User: The target is a YbaB/EbfC DNA-binding family protein from Actinomycetes.

Target sequence: MALPPLEADALRAYAEELRENFVRLQSESRALHDRARAVRVTERSPDGLVTVTVGARGELIRLDLDPRVLRRSDSQAIALLITETAHRAAARAQEEVIAIFEPLVPADQMRAELEGDLDSGLWELGERMRGDRDAL

Starting minibinder: ETVEEVILEIREYIDGLAGKLRERVKREKKENRKKGFRLGRAPIDWEAVVLAHQLRQFRRQLEELERRYRRARRRDRDRDRDRDRDR

Backbone model:
């Protein structure tokens, strides 16, 4: 035994608590994930001619066009209106998901990471973990 | 199961998840670059952000456990050194 019995017992208890906390966090977060996956946002263009519904990742679920759109000859204007309406819907969907996860991730942090370069932060995390592994 | 065995087990698990998350983020970033044509918006990868946050929390907890373990090892070495001095 590399440690005195009392110190070993205390550290083992702490390690077991860590393991238990991980399992509990996974169980508690499942309900939040289910709520987030159910997010649906519907937006309308100002003139009411375009209605867009997106899901939790901002993915297009439904596009509804008022028949009056067919009277127009400017397809680029219609395409822009659709794009702008979809962008507003996706932004609202992002904010709804951020609000759902606020108990786990502070809203400002989550927003920054969704809009930022998550890949760079994860790469550094992987390198640091690898270095600690070798040091043992 | 020894304390060291538990520490290494948790470390292996976190490393594995971090690696999988990094590959997922890289893959989606590459795919989004290729697909950046439709509606002008990349998919919102909130699942990756939540997992990254959880991994950072668990890493902090593991680092605390490692610090306590190292301190305990050092105290044990000091006691052995005092015992060997015979004074």
């Amino acid at each position: 035994m590399a440690l005195p019995p009392l110190e070993a017992d205390a550290l083992r208890a702490y390690a077991e608590e860590l393991r238990e906390n991980f399992v509990r966090l996974q169980s508690e977060s499942r309900a939040l994930h289910d709520r987030a996956r159910a997010v649906r946002v519907t937006e309308r263009s100002p003139d009411g001619l375009v209605t867009v519904t997106v899901g939790a990742r901002g993915e297009l679920i439904r596009l509804d066009l008022d028949p009056r759109v067919l009277r127009r000859s400017d397809s680029q204007a219609i395409a822009l209106l659709i794009t702008e309406t979809a962008h507003r819907a996706a932004a609202r969907a992002q904010e709804e998901v951020i609000a759902i996860f606020e108990p786990l991730v502070p809203a400002d942090q989550m927003r920054a990471e969704l809009e930022g370069d998550l890949d760079s932060g994860l790469w550094e995390l992987g390198e640091r973990m690898r270095g600690d592994r070798d040091a043992l | 199961e020894t304390v060291e065995e538990v520490i290494l087990e948790i470390r292996e698990y976190i490393d594995g998840l971090a690696g999988k998350l990094r590959e997922r983020v890289k893959r989606e970033k590459k795919e989004n670059r290729k697909k950046g044509f439709r509606l002008g918006r990349a998919p919102i990868d909130w699942e990756a952000v939540v997992l990254a946050h959880q991994l950072r929390q668990f890493r902090r907890q593991l680092e605390e456990l490692e610090r306590r373990y190292r301190r305990a090892r050092r105290r044990d070495r000091d006691r052995d050194r005092d015992r060997d001095r015979d004074r």

Expert: Every structure and binding outcome here comes from computation, not measurement.

User: Is F58L harmful or helpful to the complex?

Expert: Neither; it is predicted to be roughly neutral. In the binder's second helix, Phe58 rests against the target's Leu18 and Phe22. The smaller leucine keeps only Phe22, which apparently suffices. The starting design remains our reference.

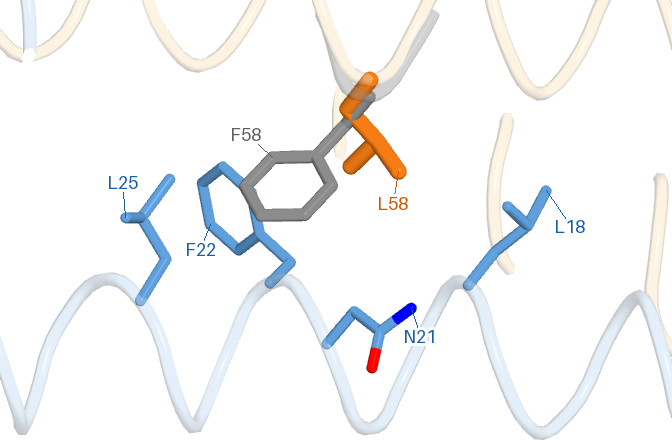
Close-up of F58L, with the old side chain gray, the new one orange, and the target's Leu18, Asn21, Phe22 and Leu25 blue. Dashes in these pictures mark polar contacts in a single prediction; the text goes by what most predictions agree on, which may be fewer bonds.

User: Is the K26R variant a stronger binder than the reference, or a weaker one?

Expert: Its predicted binding is equivalent. Lys26, in the binder's first helix, only grazes the target's Asp119, and arginine finds no lasting partner.

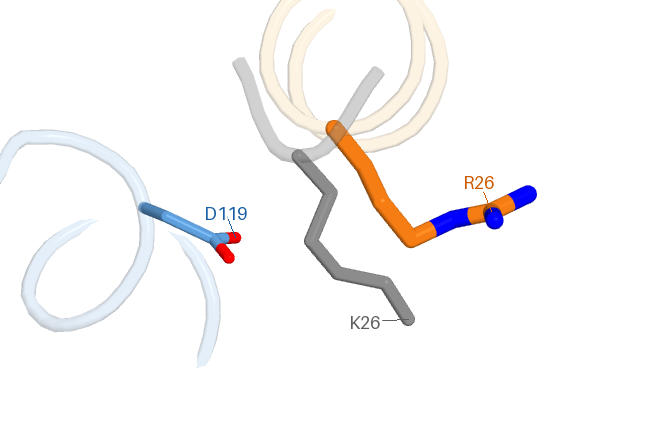
K26R beside the target's Asp119.

User: Would you call the result of R11W stronger or weaker?

Expert: Weaker, by prediction. The binder's Arg11 hydrogen-bonds to the backbone of target Asp132 and touches Arg133 and Leu136. Tryptophan reaches target Met129 but gives up that bond and Leu136, suggesting that a flexible polar side chain fits better.

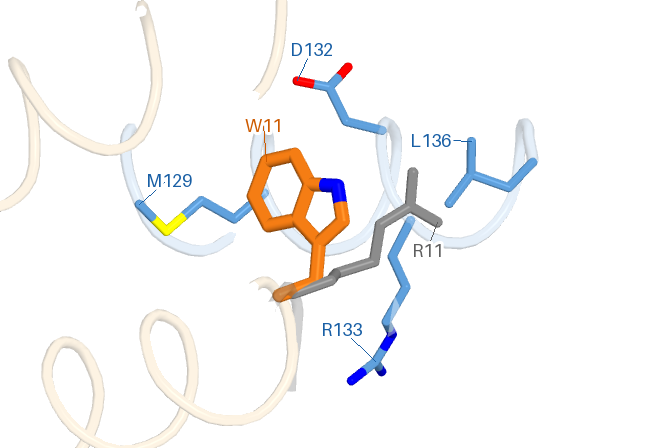
R11W with the target's Met129, Asp132, Arg133 and Leu136.

User: Is E47G bad news for binding?

Expert: No, good news: predicted binding rises, and this variant becomes the reference. Glu47, early in the binder's second helix, forms a salt bridge with target Arg37, whereas glycine merely brushes target His33. Losing that bridge doesn't explain a gain, though the binder may settle differently, since its first-helix contacts also shift.

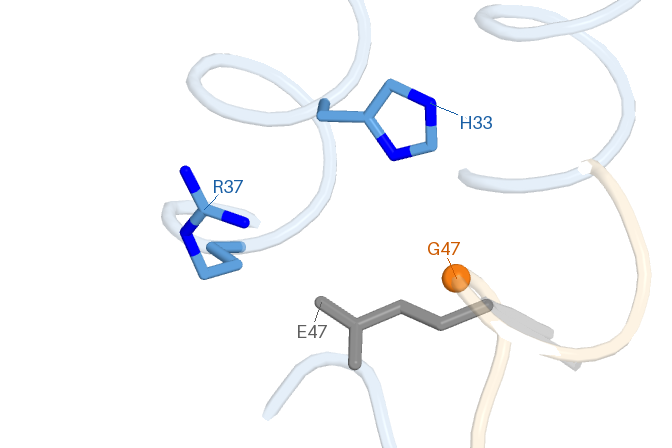
E47G with the target's His33 and Arg37.

User: After L21F, does the binder hold on more or less avidly?

Expert: Less avidly, the prediction suggests. Leucine and phenylalanine both meet target Leu122, so the ring adds no partner. Its bulk may displace the binder's first helix, which loses a hydrogen bond from Arg11 to the backbone of target Arg128.

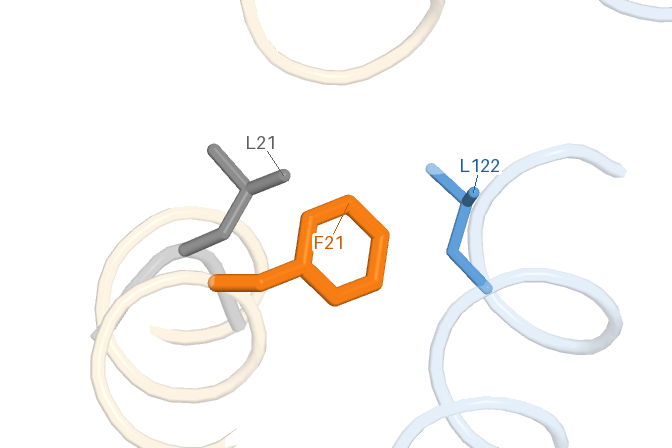
L21F against the target's Leu122.

User: Does binding go down after W46P?

Expert: No, it is predicted to go up, making this the new reference, with E47G retained. Tryptophan hydrogen-bonds to the backbone of target Ala56 and contacts Gln94, Val97, Ile98, Met110 and Leu114. Proline drops the bond and nestles among the target's hydrophobic Val97, Phe101, Met110 and Leu114.

Proline often suits the start of a helix, as here, and may help arrange the preceding binder loop, where Ala42 gains a backbone hydrogen bond with target Arg57.

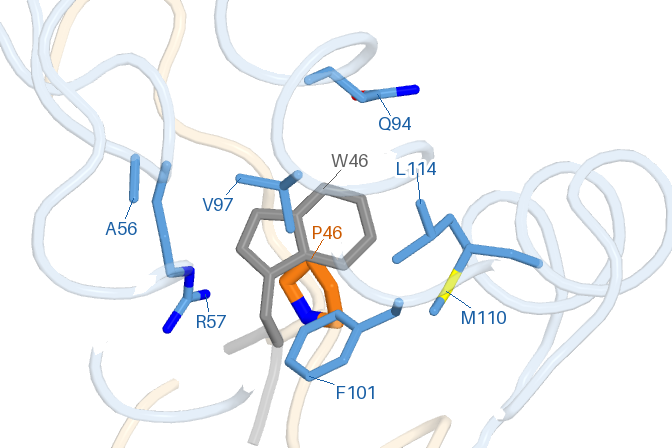
W46P among the target's Ala56, Arg57, Gln94, Val97, Phe101, Met110 and Leu114.

User: Does N32Y help or harm the complex?

Expert: Neither, in the prediction. The binder's Asn32 hardly reaches target Arg57, and tyrosine makes no persistent contact, so this first-helix position seems peripheral.

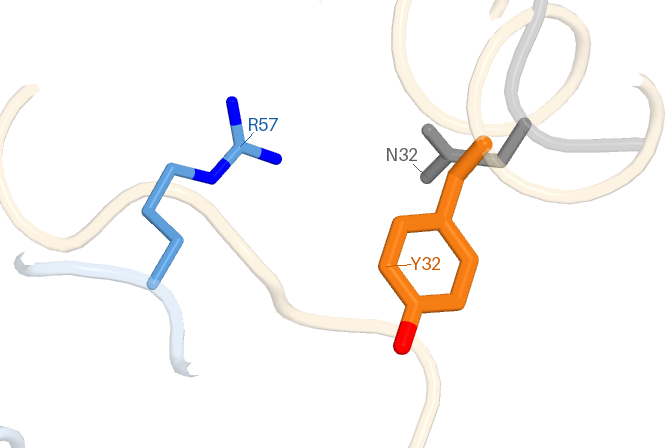
N32Y near the target's Arg57.

User: Which describes the Y13Q variant, stronger or weaker?

Expert: A far weaker binder, as modelled. Tyr13, in the binder's first helix, lies against target Phe22. Glutamine still touches it, but a polar amide probably covers that hydrophobic ring poorly compared with an aromatic partner.

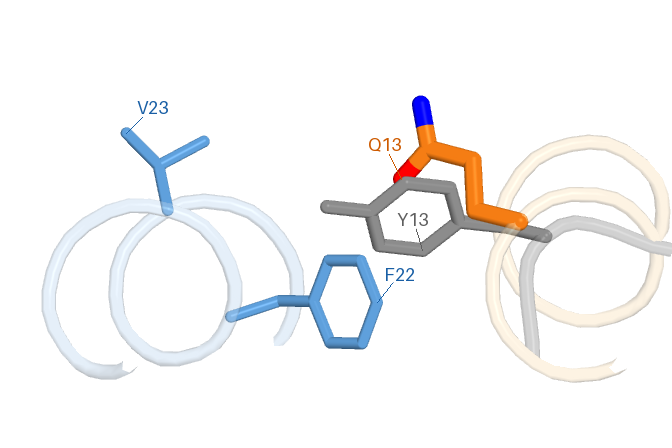
Y13Q with the target's Phe22 and Val23.

User: If E4K were made, would the binder be stronger or weaker?

Expert: Predicted binding is comparable to before. Near the binder's N-terminus, Glu4 skims target Leu136. Lysine makes fuller contact, but neither that nor the reversed charge seems to matter.

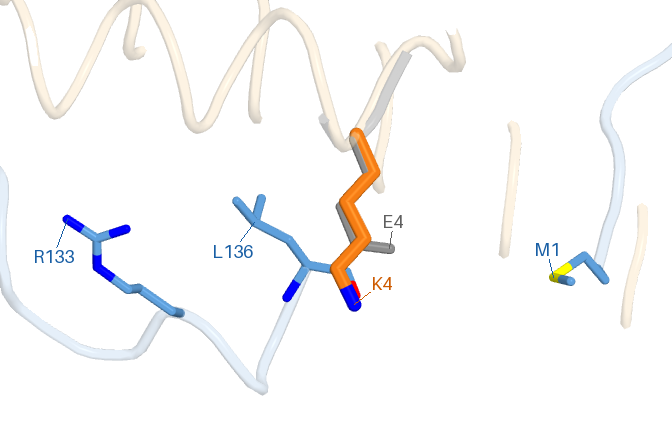
E4K with the target's Met1, Arg133 and Leu136.

User: Does I44N spell trouble for binding?

Expert: No, the computed news is neutral. Ile44, in the binder's loop, leans on target Leu114 and Leu118. Asparagine keeps both and hydrogen-bonds to the backbone of target Glu113, Leu114 and Gly116. However, binder Ala42 and Pro43 lose hydrogen bonds to target Arg57, perhaps cancelling the benefit.

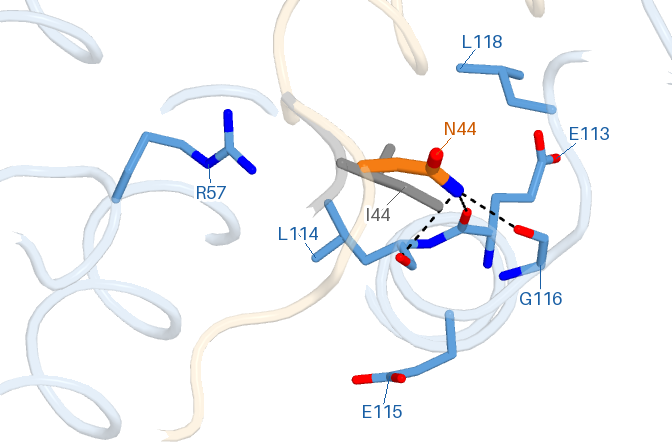
I44N with the target's Arg57, Glu113, Leu114, Glu115, Gly116 and Leu118.

User: Is binding more or less avid after R59L?

Expert: Much less avid, according to the prediction. Arg59, in the binder's second helix, contacts target Leu125, Arg128 and Met129. Leucine keeps these partners and removes the like-charge pairing with Arg128, so the local contacts don't explain the drop. Farther off, binder Ile14 loses target Leu125, hinting at altered helix placement.

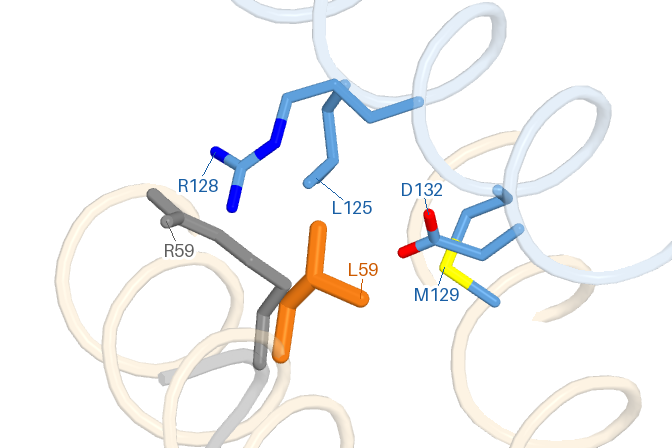
R59L with the target's Leu125, Arg128, Met129 and Asp132.

User: Does binding fall with D15E?

Expert: No, it is expected to stay level. Either acid in the binder's first helix forms a salt bridge with target Arg130. The longer glutamate also reaches target Met129, without evident benefit.

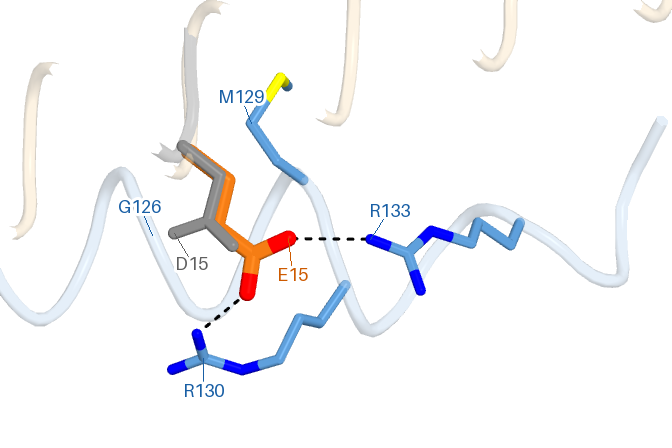
D15E with the target's Gly126, Met129, Arg130 and Arg133.

User: Is V6I helpful or harmful?

Expert: Harmful, in the prediction. The binder's Val6 sits against target Arg12, while isoleucine meets Ala15 and Glu16 instead. Binder Val3 and Ile10 lose target Ala8 and Ala15, respectively, so the extra bulk may nudge the first helix out of place.

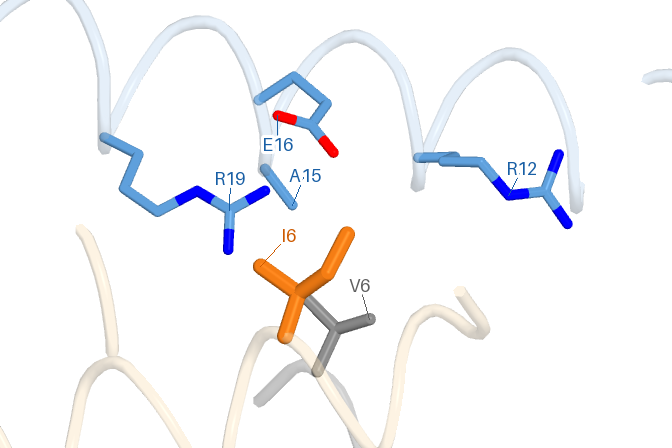
V6I with the target's Arg12, Ala15, Glu16 and Arg19.

User: Does the D76M variant bind more strongly or more weakly than the reference?

Expert: It is predicted to bind equivalently. Late in the binder's second helix, Asp76 touches target Pro4. Methionine adds target Leu3, but extra hydrophobic contact with this possibly mobile tail seems worth little.

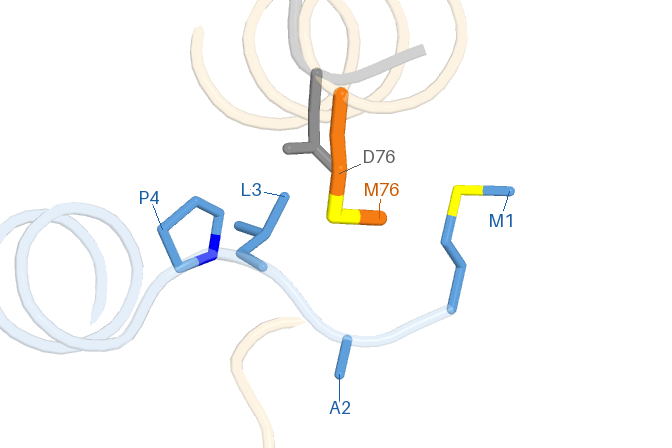
D76M with the target's Met1, Ala2, Leu3 and Pro4.

User: Would you call R59D stronger or weaker?

Expert: Neither; predicted binding is comparable. Aspartate keeps arginine's contacts with target Leu125, Arg128 and Met129, and replaces the like-charge pairing at Arg128 with a salt bridge. Since either charge is tolerated and leucine fares badly, polarity may matter more here than the sign of the charge.

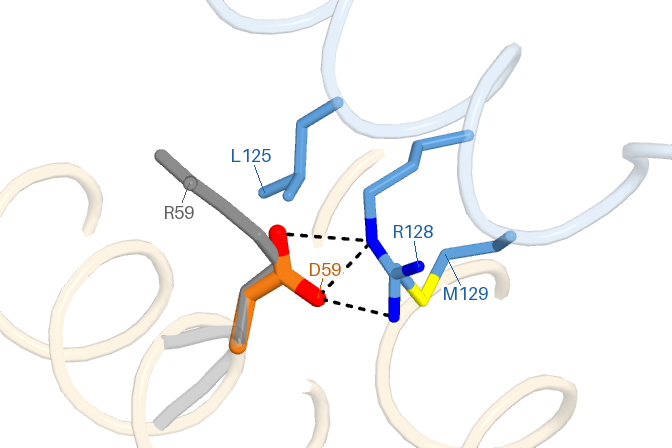
R59D with the target's Leu125, Arg128 and Met129.

User: Is V50Y bad news?

Expert: Yes, predicted binding suffers greatly. Val50, in the binder's second helix, fits among target His33, Phe101, Leu104 and Val105. Tyrosine loses His33 and extends to Leu25 and Ser29, probably overfilling a site suited to a compact side chain.

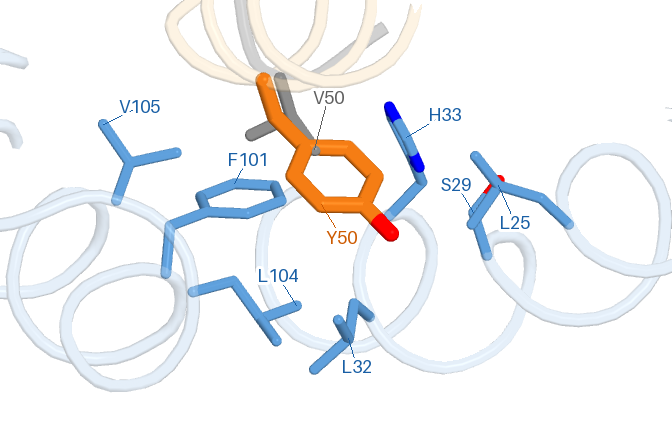
V50Y with the target's Leu25, Ser29, Leu32, His33, Phe101, Leu104 and Val105.

User: Which design comes out best, and what does this target want?

Expert: The best predicted design carries E47G and W46P alone: ETVEEVILEIREYIDGLAGKLRERVKREKKENRKKGFRLGRAPIDPGAVVLAHQLRQFRRQLEELERRYRRARRRDRDRDRDRDRDR

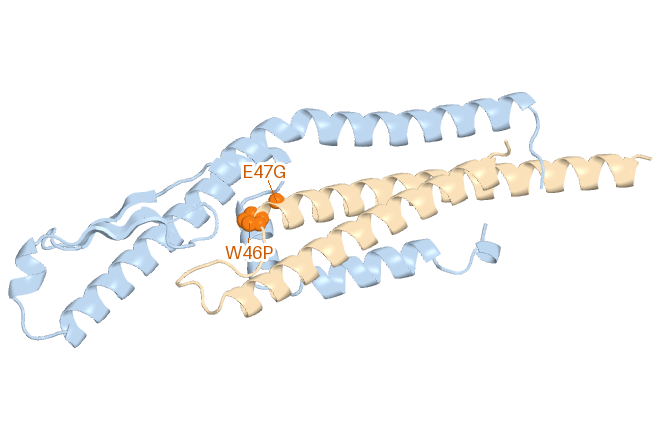
The final complex, with the target pale blue, the binder pale orange and the changed side chains as orange spheres.

The predictions favor compact residues at the start of the binder's second helix: proline at 46 against target Val97, Phe101, Met110 and Leu114, glycine at 47, and valine at 50 beside target Phe101, Leu104 and Val105. On the first helix, they favor aromatic Tyr13 against target Phe22, with Val6 and Leu21 against target Arg12 and Leu122. Near target Met129, they prefer arginine to tryptophan at binder position 11, and a charged residue to leucine at 59.

They argue against enlarging binder positions 6, 21 and 50, or replacing the ring at 13 with an amide. The swaps tried at binder positions 4, 15, 26, 32, 44, 58 and 76 change little. Overall, a good fit appears to count for more than added contacts or salt bridges.